Mutating a nanobody against signal recognition particle 9 kDa protein

The target was the eukaryotic signal recognition particle 9 kDa protein: MYIEDWDEFYDKSEQLYRTDPKRTRFSFKFRHVEGKVVLKVTNDTVNLKFQTDKENDFKRIDQINSLFFRLTTEQ

The starting binder was a nanobody, numbered sequentially along its chain: QVQLQESGGGLVQPGGSLRLSCAASGTSSEIYYMGWYRQAPGKERELVASIGKDGSAIYAESVEGRFTISRDNVKNTLYLQMNSLKPEDTAMYYCRDIDRESWGQGTQVTVSS

This is the structural model for those sequences.
């Protein structure tokens, strides 16, 4: 499921981790032709996706990395 | 300790609908995340949907567009509206207080012609 709003993607990614911390992980991939990054958070049955633009791609990657660092160290 | 009581399961034909309820009691403190899980015979328990106090919901891809999770924060009650049911939805459905890692006893949903 692609989520168009960043704050919604961020919040639902946190929700998925708290709901299923054992299986939830983050990844990203570069779409070189379009110059975009796709962020993915998933537990195998729920798939959350967000497509960045070039202007925001490092910021969004940093934000999601920081989220997951915080979540995994709170345990 | 929080107590969770599911209801609303039953036998239904393919294409039918059911509405599950889960009443939470035994706590005055806030329940932030609640969820529905299911377990079919011989399979591991899996997340169906979860919902936060603000109403934000996530769904397994297999049920998205057919199931709707909702909650009543005043009554501490969780709901699952299940539409367009398929035989593969047959399972024991469990309510969960995710914050406390507490489970209900389950309610059986059987989808069969």
């Amino acid at each position: 499921m692609y989520i168009e709003d960043w704050d919604e993607f961020y919040d639902k990614s946190e929700q998925l981790y708290r709901t299923d911390p054992k299986r939830t992980r983050f990844s990203f991939k570069f779409r070189h032709v379009e110059g975009k990054v796709v962020l993915k958070v998933t537990n195998d049955t729920v798939n959350l996706k967000f497509q960045t633009d070039k202007e925001n791609d490092f910021k969004r990657i940093d934000q999601i990395n920081s989220l997951f660092f915080r979540l995994t160290t709170e345990q | 300790q929080v107590q969770l009581q599911e209801s609303g399961g039953g036998l239904v034909q393919p294409g039918g609908s059911l509405r599950l309820s889960c009443a939470a009691s035994g706590t005055s403190s806030e329940i932030y995340y609640m969820g529905w899980y299911r377990q079919a015979p011989g399979k591991e328990r899996e997340l169906v949907a979860s919902i936060g106090k603000d109403g934000s919901a996530i769904y397994a891809e297999s049920v998205e567009g057919r199931f709707t999770i909702s909650r009543d924060n005043v009554k501490n009650t969780l709901y699952l509206q299940m539409n367009s049911l398929k035989p593969e939805d047959t399972a024991m459905y469990y309510c969960r207080d995710i914050d406390r890692e507490s489970w209900g006893q389950g309610t059986q949903v059987t989808v069969s012609s």

Every effect reported here rests on a computed assessment of a predicted interface, so neither structures nor outcomes were measured.

Round 1 introduced I31L, Y32N, Y33L and S56P into the binder, and predicted binding was weaker. In the starting baseline, binder Tyr33 in CDR1 lay against target Gln15 and Arg18, and binder Ser56 in CDR2 made a backbone hydrogen bond to Gln15. Proline lacks an amide hydrogen and could have disturbed that bond, but the variant could not be placed reliably.

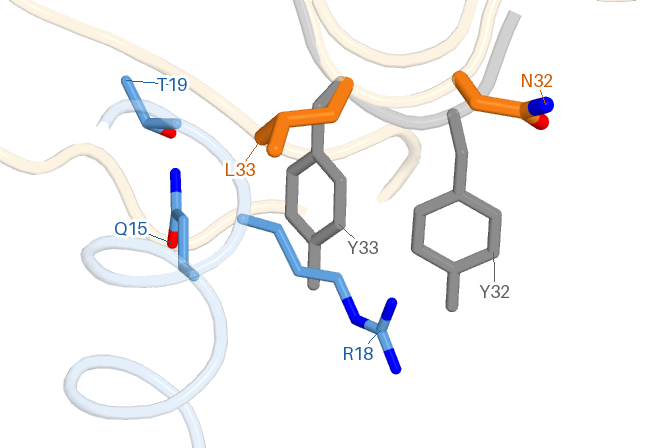
Y33L and Y32N are overlaid on the earlier pose, with old side chains gray, new ones orange, and target Gln15, Arg18 and Thr19 blue. Each close-up shows one of several predicted models, with close polar atoms joined by dashes; the description keeps to bonds found in a majority of the models.

Round 2 tried Y33F and R96H, which came out far behind in the prediction. The binder lost the hydroxyl of Tyr33 and an arginine that had only grazed target Thr19. No dependable binding pose emerged to show which loss mattered.

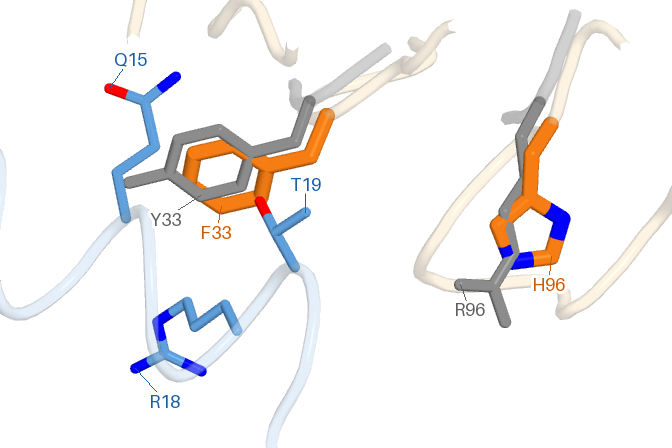
Y33F and R96H are shown with target Gln15, Arg18 and Thr19.

In round 3, Y33R and S56R decreased predicted affinity. The complex was again uncertain, although a positive charge at binder position 33 might have been repelled by target Arg18, against which the tyrosine had rested.

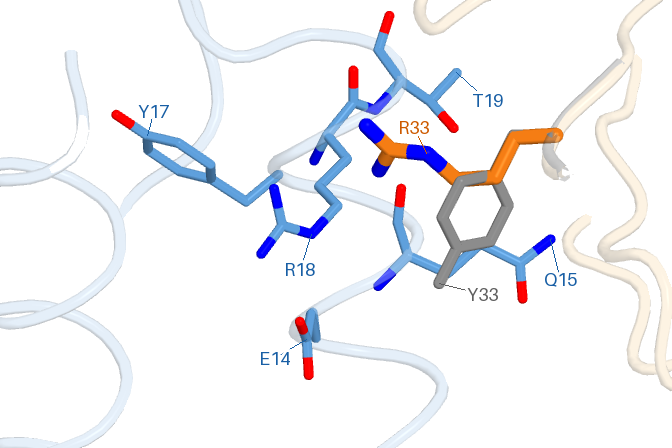
Y33R is overlaid on the earlier pose near target Gln15, Arg18 and Thr19.

Round 4 paired Y33L with D54H, and predicted affinity increased greatly, making this the baseline. Binder Leu33 kept the packing against target Gln15 and Arg18 and added Thr19, while binder Glu61 stopped packing against target Asn47. Binder position 54 had no lasting contact before or after. Leucine may have fitted this patch of target helix better than a broad ring, though its effect was not isolated.

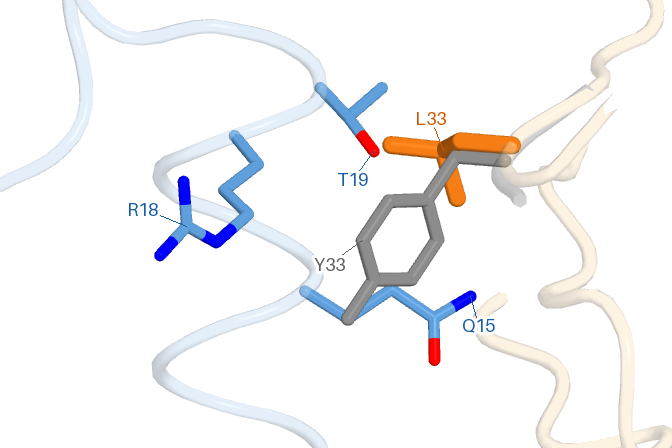
Y33L is shown with target Gln15, Arg18 and Thr19.

Round 5 tested E30K and I58L, and the predicted effect was negative. Like isoleucine, binder Leu58 lay against target Lys12, Gln15 and Leu16, and it also reached Leu48. Binder position 30 stayed off the interface, while binder Ser50 lost its backbone hydrogen bond to target Gln15. Extra packing was thus no guarantee of a gain.

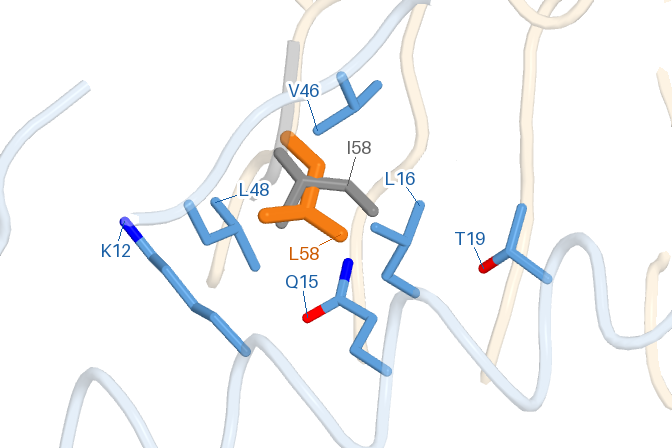
I58L is shown with target Lys12, Gln15, Leu16 and Leu48.

Round 6 combined G52N, A57L, I58L and E101K, which came out ahead in the prediction and were all carried forward. Binder Leu58 again reached target Leu48, and binder Leu57 preserved a backbone hydrogen bond to target Lys12. Hydrogen bonds were gained from binder Ser56 to target Lys12 and from binder Tyr37 to the backbone of target Thr19. However, binder Leu33 left target Arg18, and binder Ser50 lost bonds to target Gln15 and Thr19. With I58L present in both a loss and a gain, no single mutation could take the credit.

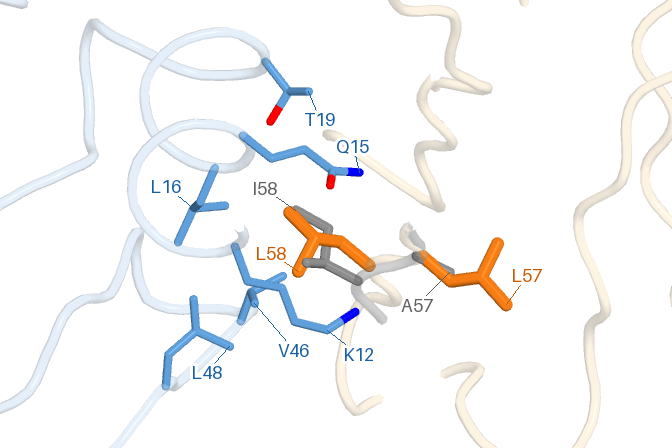
I58L and A57L are shown with target Lys12, Gln15, Leu16 and Leu48.

In round 7, L58F and I98M were predicted to be very damaging. In the baseline, binder Leu58 sat against target Leu16 and Leu48, and binder Ile98 in CDR3 touched target Thr19. A rigid ring may have been too bulky at position 58, but the variant gave no trustworthy pose.

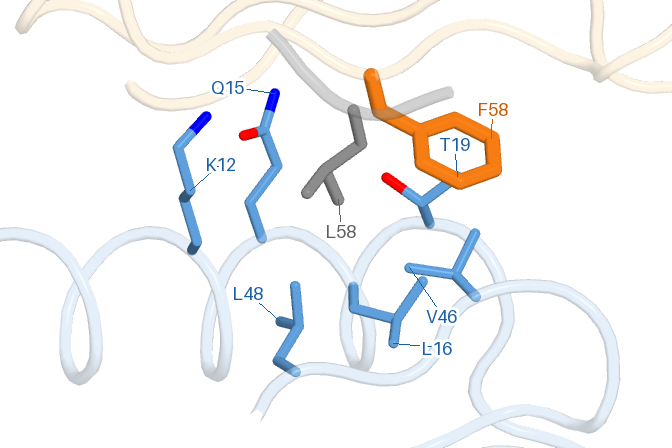
L58F is shown with target Lys12, Gln15, Leu16 and Leu48.

Round 8 brought L58P and I98K, and predicted binding was much weaker. The new contacts could not be established. Proline could have distorted the binder's CDR2 backbone, while lysine put a charge where a nonpolar side chain had met target Thr19.

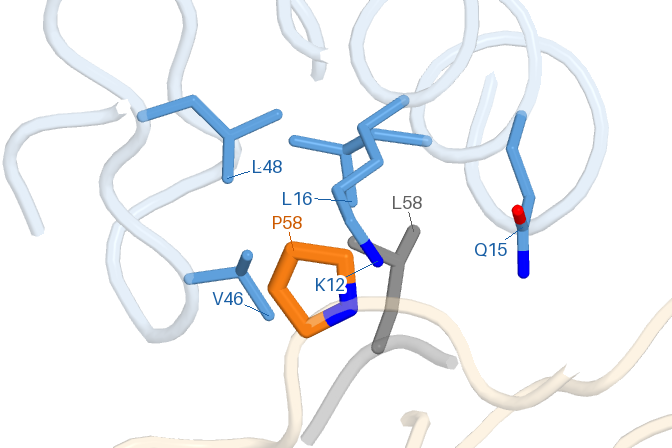
L58P is overlaid on the earlier pose near target Lys12, Gln15, Leu16 and Leu48.

Round 9 made S28G and Y32K, which were predicted to be advantageous and entered the baseline. Neither CDR1 position held a steady target contact before or after. Elsewhere, binder Leu33 returned to target Arg18, binder Ser50 recovered its backbone bond to target Gln15, and binder Asn52 gained a hydrogen bond to target Asp11. The benefit was plausibly indirect, through a change in loop shape.

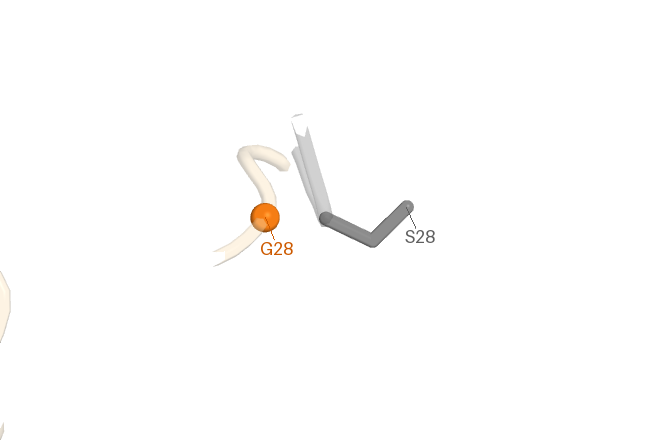
S28G is shown with no target residue close enough to draw.

With I51V and R96S in round 10, predicted affinity was essentially unchanged, and the baseline stayed. Binder position 51 only brushed target Gln15 with either side chain, and binder Ser96 gave up a marginal contact with target Thr19. Such peripheral roles probably explained the tolerance.

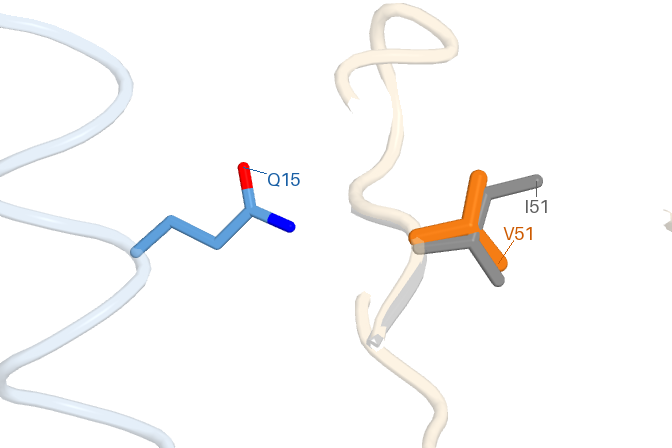
I51V is shown with target Gln15.

Round 11 tried L33A and S56V, and predicted affinity decreased sharply. Binder Ala33 no longer reached target Gln15, Arg18 or Thr19. Binder Val56 kept its backbone bond to target Gln15 and leaned on target Lys12, but without a hydroxyl it lost serine's side-chain hydrogen bonds to both. The backbone bond from binder Leu57 to Lys12 also disappeared. Either mutation could have been costly.

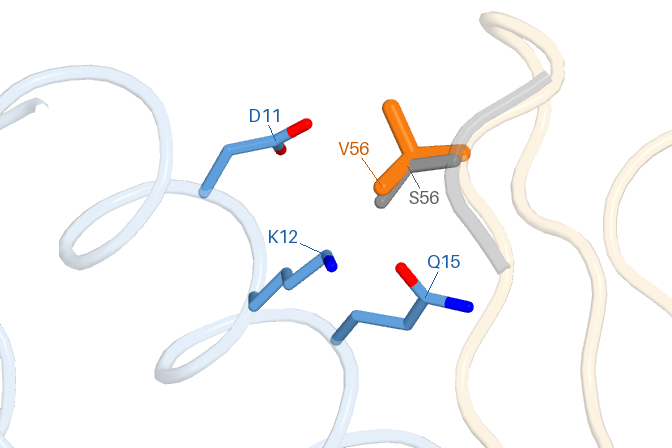
S56V is shown with target Asp11, Lys12 and Gln15.

For L58T and I98Y in round 12, the predicted effect was strongly negative. Binder Leu58 had covered target Lys12, Gln15 and Leu16, whereas the smaller, more polar threonine touched only Gln15. Binder Ser56 also lost its side-chain bonds to Lys12 and Gln15. Binder Tyr98 reached target Arg18 as well as Thr19, apparently without making up the difference.

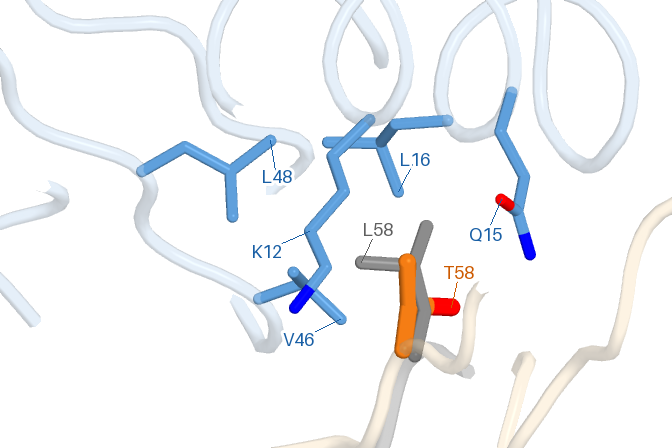
L58T is shown with target Lys12, Gln15, Leu16 and Leu48.

Round 13 combined H54R, L57P, L58I and I98F, and the variant fell far behind in the prediction. Binder positions 57, 58 and 98 kept their contacts, binder Arg54 formed a salt bridge with target Asp11, and binder Ser50 gained a hydrogen bond to target Thr19. The visible loss was again the side-chain bonding of binder Ser56 to target Lys12 and Gln15, which may have outweighed those additions.

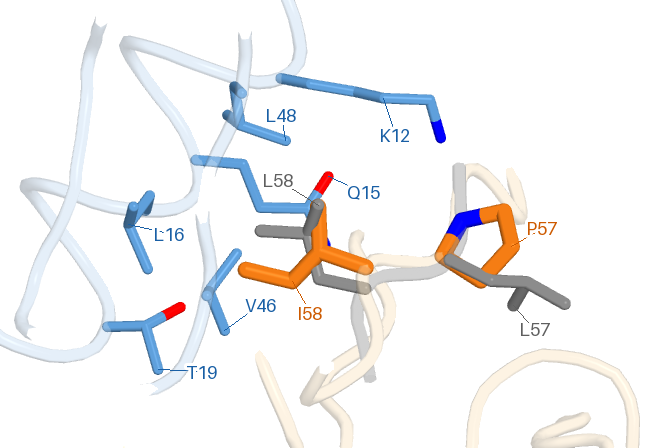
L58I and L57P are shown with target Lys12, Gln15, Leu16 and Leu48.

Round 14 introduced E30K and R100S, and predicted binding was stronger, so both joined the baseline. Neither binder position made a lasting contact in either form, and the contacts did not explain the gain. E30K had also been part of the loss in round 5, a reminder that an outcome belongs to the whole combination.

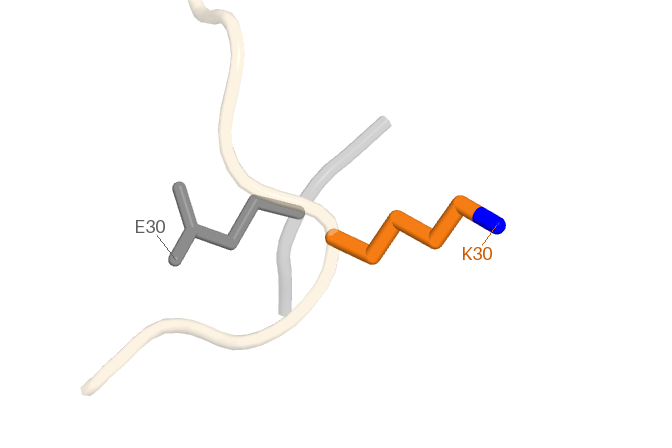
E30K is shown with no target residue within drawing range.

In round 15, S56G and I98K caused a large decrease in predicted affinity. Glycine removed the binder hydroxyl that had bonded to target Lys12 and Gln15, and lysine placed a positive charge where binder Ile98 had met target Arg18 and Thr19. Both were plausible causes, but the variant had no reliable pose.

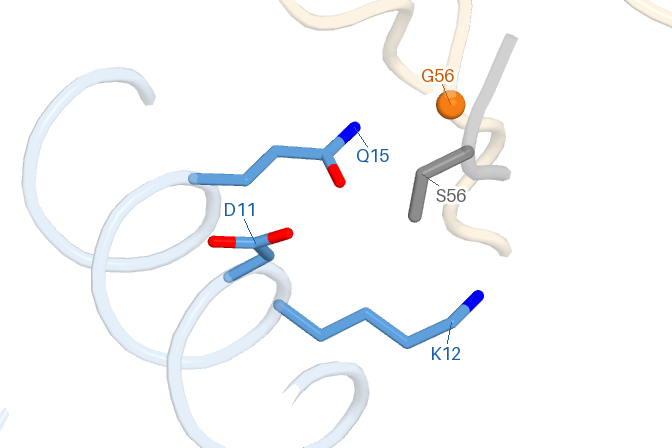
S56G is shown with target Asp11, Lys12 and Gln15.

Round 16 tested L33P and Y59W, which were predicted to be damaging. Binder Pro33 lost leucine's hold on target Arg18 and Thr19. Binder Ser50 lost its backbone bond to target Gln15, and binder Asn52 its bonds to target Asp11 and Gln15. Binder Trp59, Leu58 and Ala60 gained packing against target Met1, Leu48 and Thr45, respectively, which seemed a poor exchange for the helix contacts.

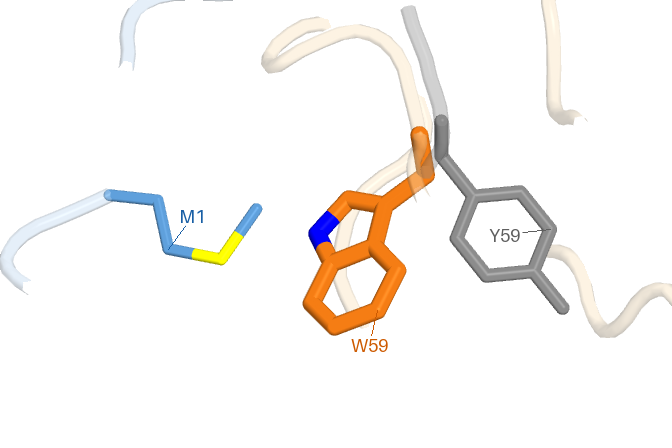
Y59W is shown with target Met1.

Round 17 made I51N and Y59L, and predicted binding was weaker. Both binder positions kept only glancing contacts, while binder Leu33 added packing against target Gln15 and binder Leu58 against target Leu48. The contacts did not account for the loss. Since this isoleucine usually points into a nanobody's core, asparagine might have unsettled CDR2.

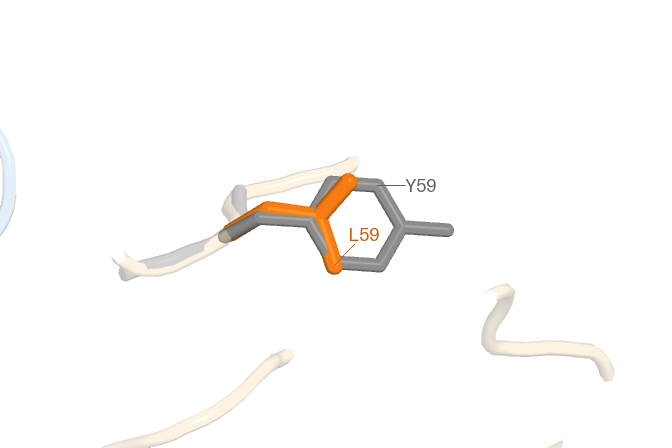
Y59L is shown with no target residue near enough to include.

The best design was the baseline from round 14, far ahead of the start in the prediction. It carried S28G, E30K, Y32K, Y33L, G52N, D54H, A57L, I58L, R100S and E101K.

Its sequence was: QVQLQESGGGLVQPGGSLRLSCAASGTGSKIKLMGWYRQAPGKERELVASINKHGSLLYAESVEGRFTISRDNVKNTLYLQMNSLKPEDTAMYYCRDIDSKSWGQGTQVTVSS

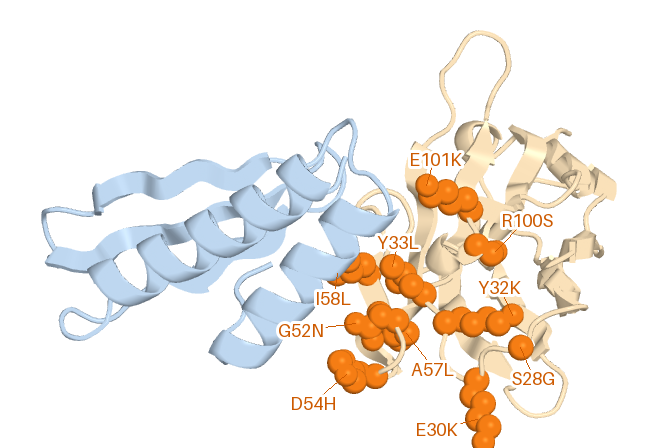
The final complex is shown with the target pale blue, the binder pale orange and the side chains that differ from the start as orange spheres.

Overall, the predictions favored a binder that covered the target helix from Asp11 to Thr19 with medium-sized aliphatic side chains and small polar ones. Binder Leu33 and Ile98 lay against target Arg18 and Thr19, and binder Leu58 against target Lys12, Gln15 and Leu16. Binder Ser50, Asn52 and Ser56 all hydrogen bonded to target Gln15, with Asn52 also engaging target Asp11, and Ser56 and the backbone of binder Leu57 engaging target Lys12. The binder's framework added contacts from residues that were never mutated: Tyr37 and Leu47 with target Thr19, Glu44 with target Arg23, and Glu61 with target Thr45 and Asn47.

The predictions disfavored variants carrying alanine, proline, arginine or phenylalanine at binder position 33, or phenylalanine, proline or threonine at 58, as well as every tested replacement of binder Ser56, Tyr59 or Ile98. Because mutations always came in groups, these preferences remained inferences. The pattern most favored was aliphatic packing at positions 33, 58 and 98 with the CDR2 hydrogen bonds intact, and trading those bonds for a salt bridge or for peripheral packing did not pay.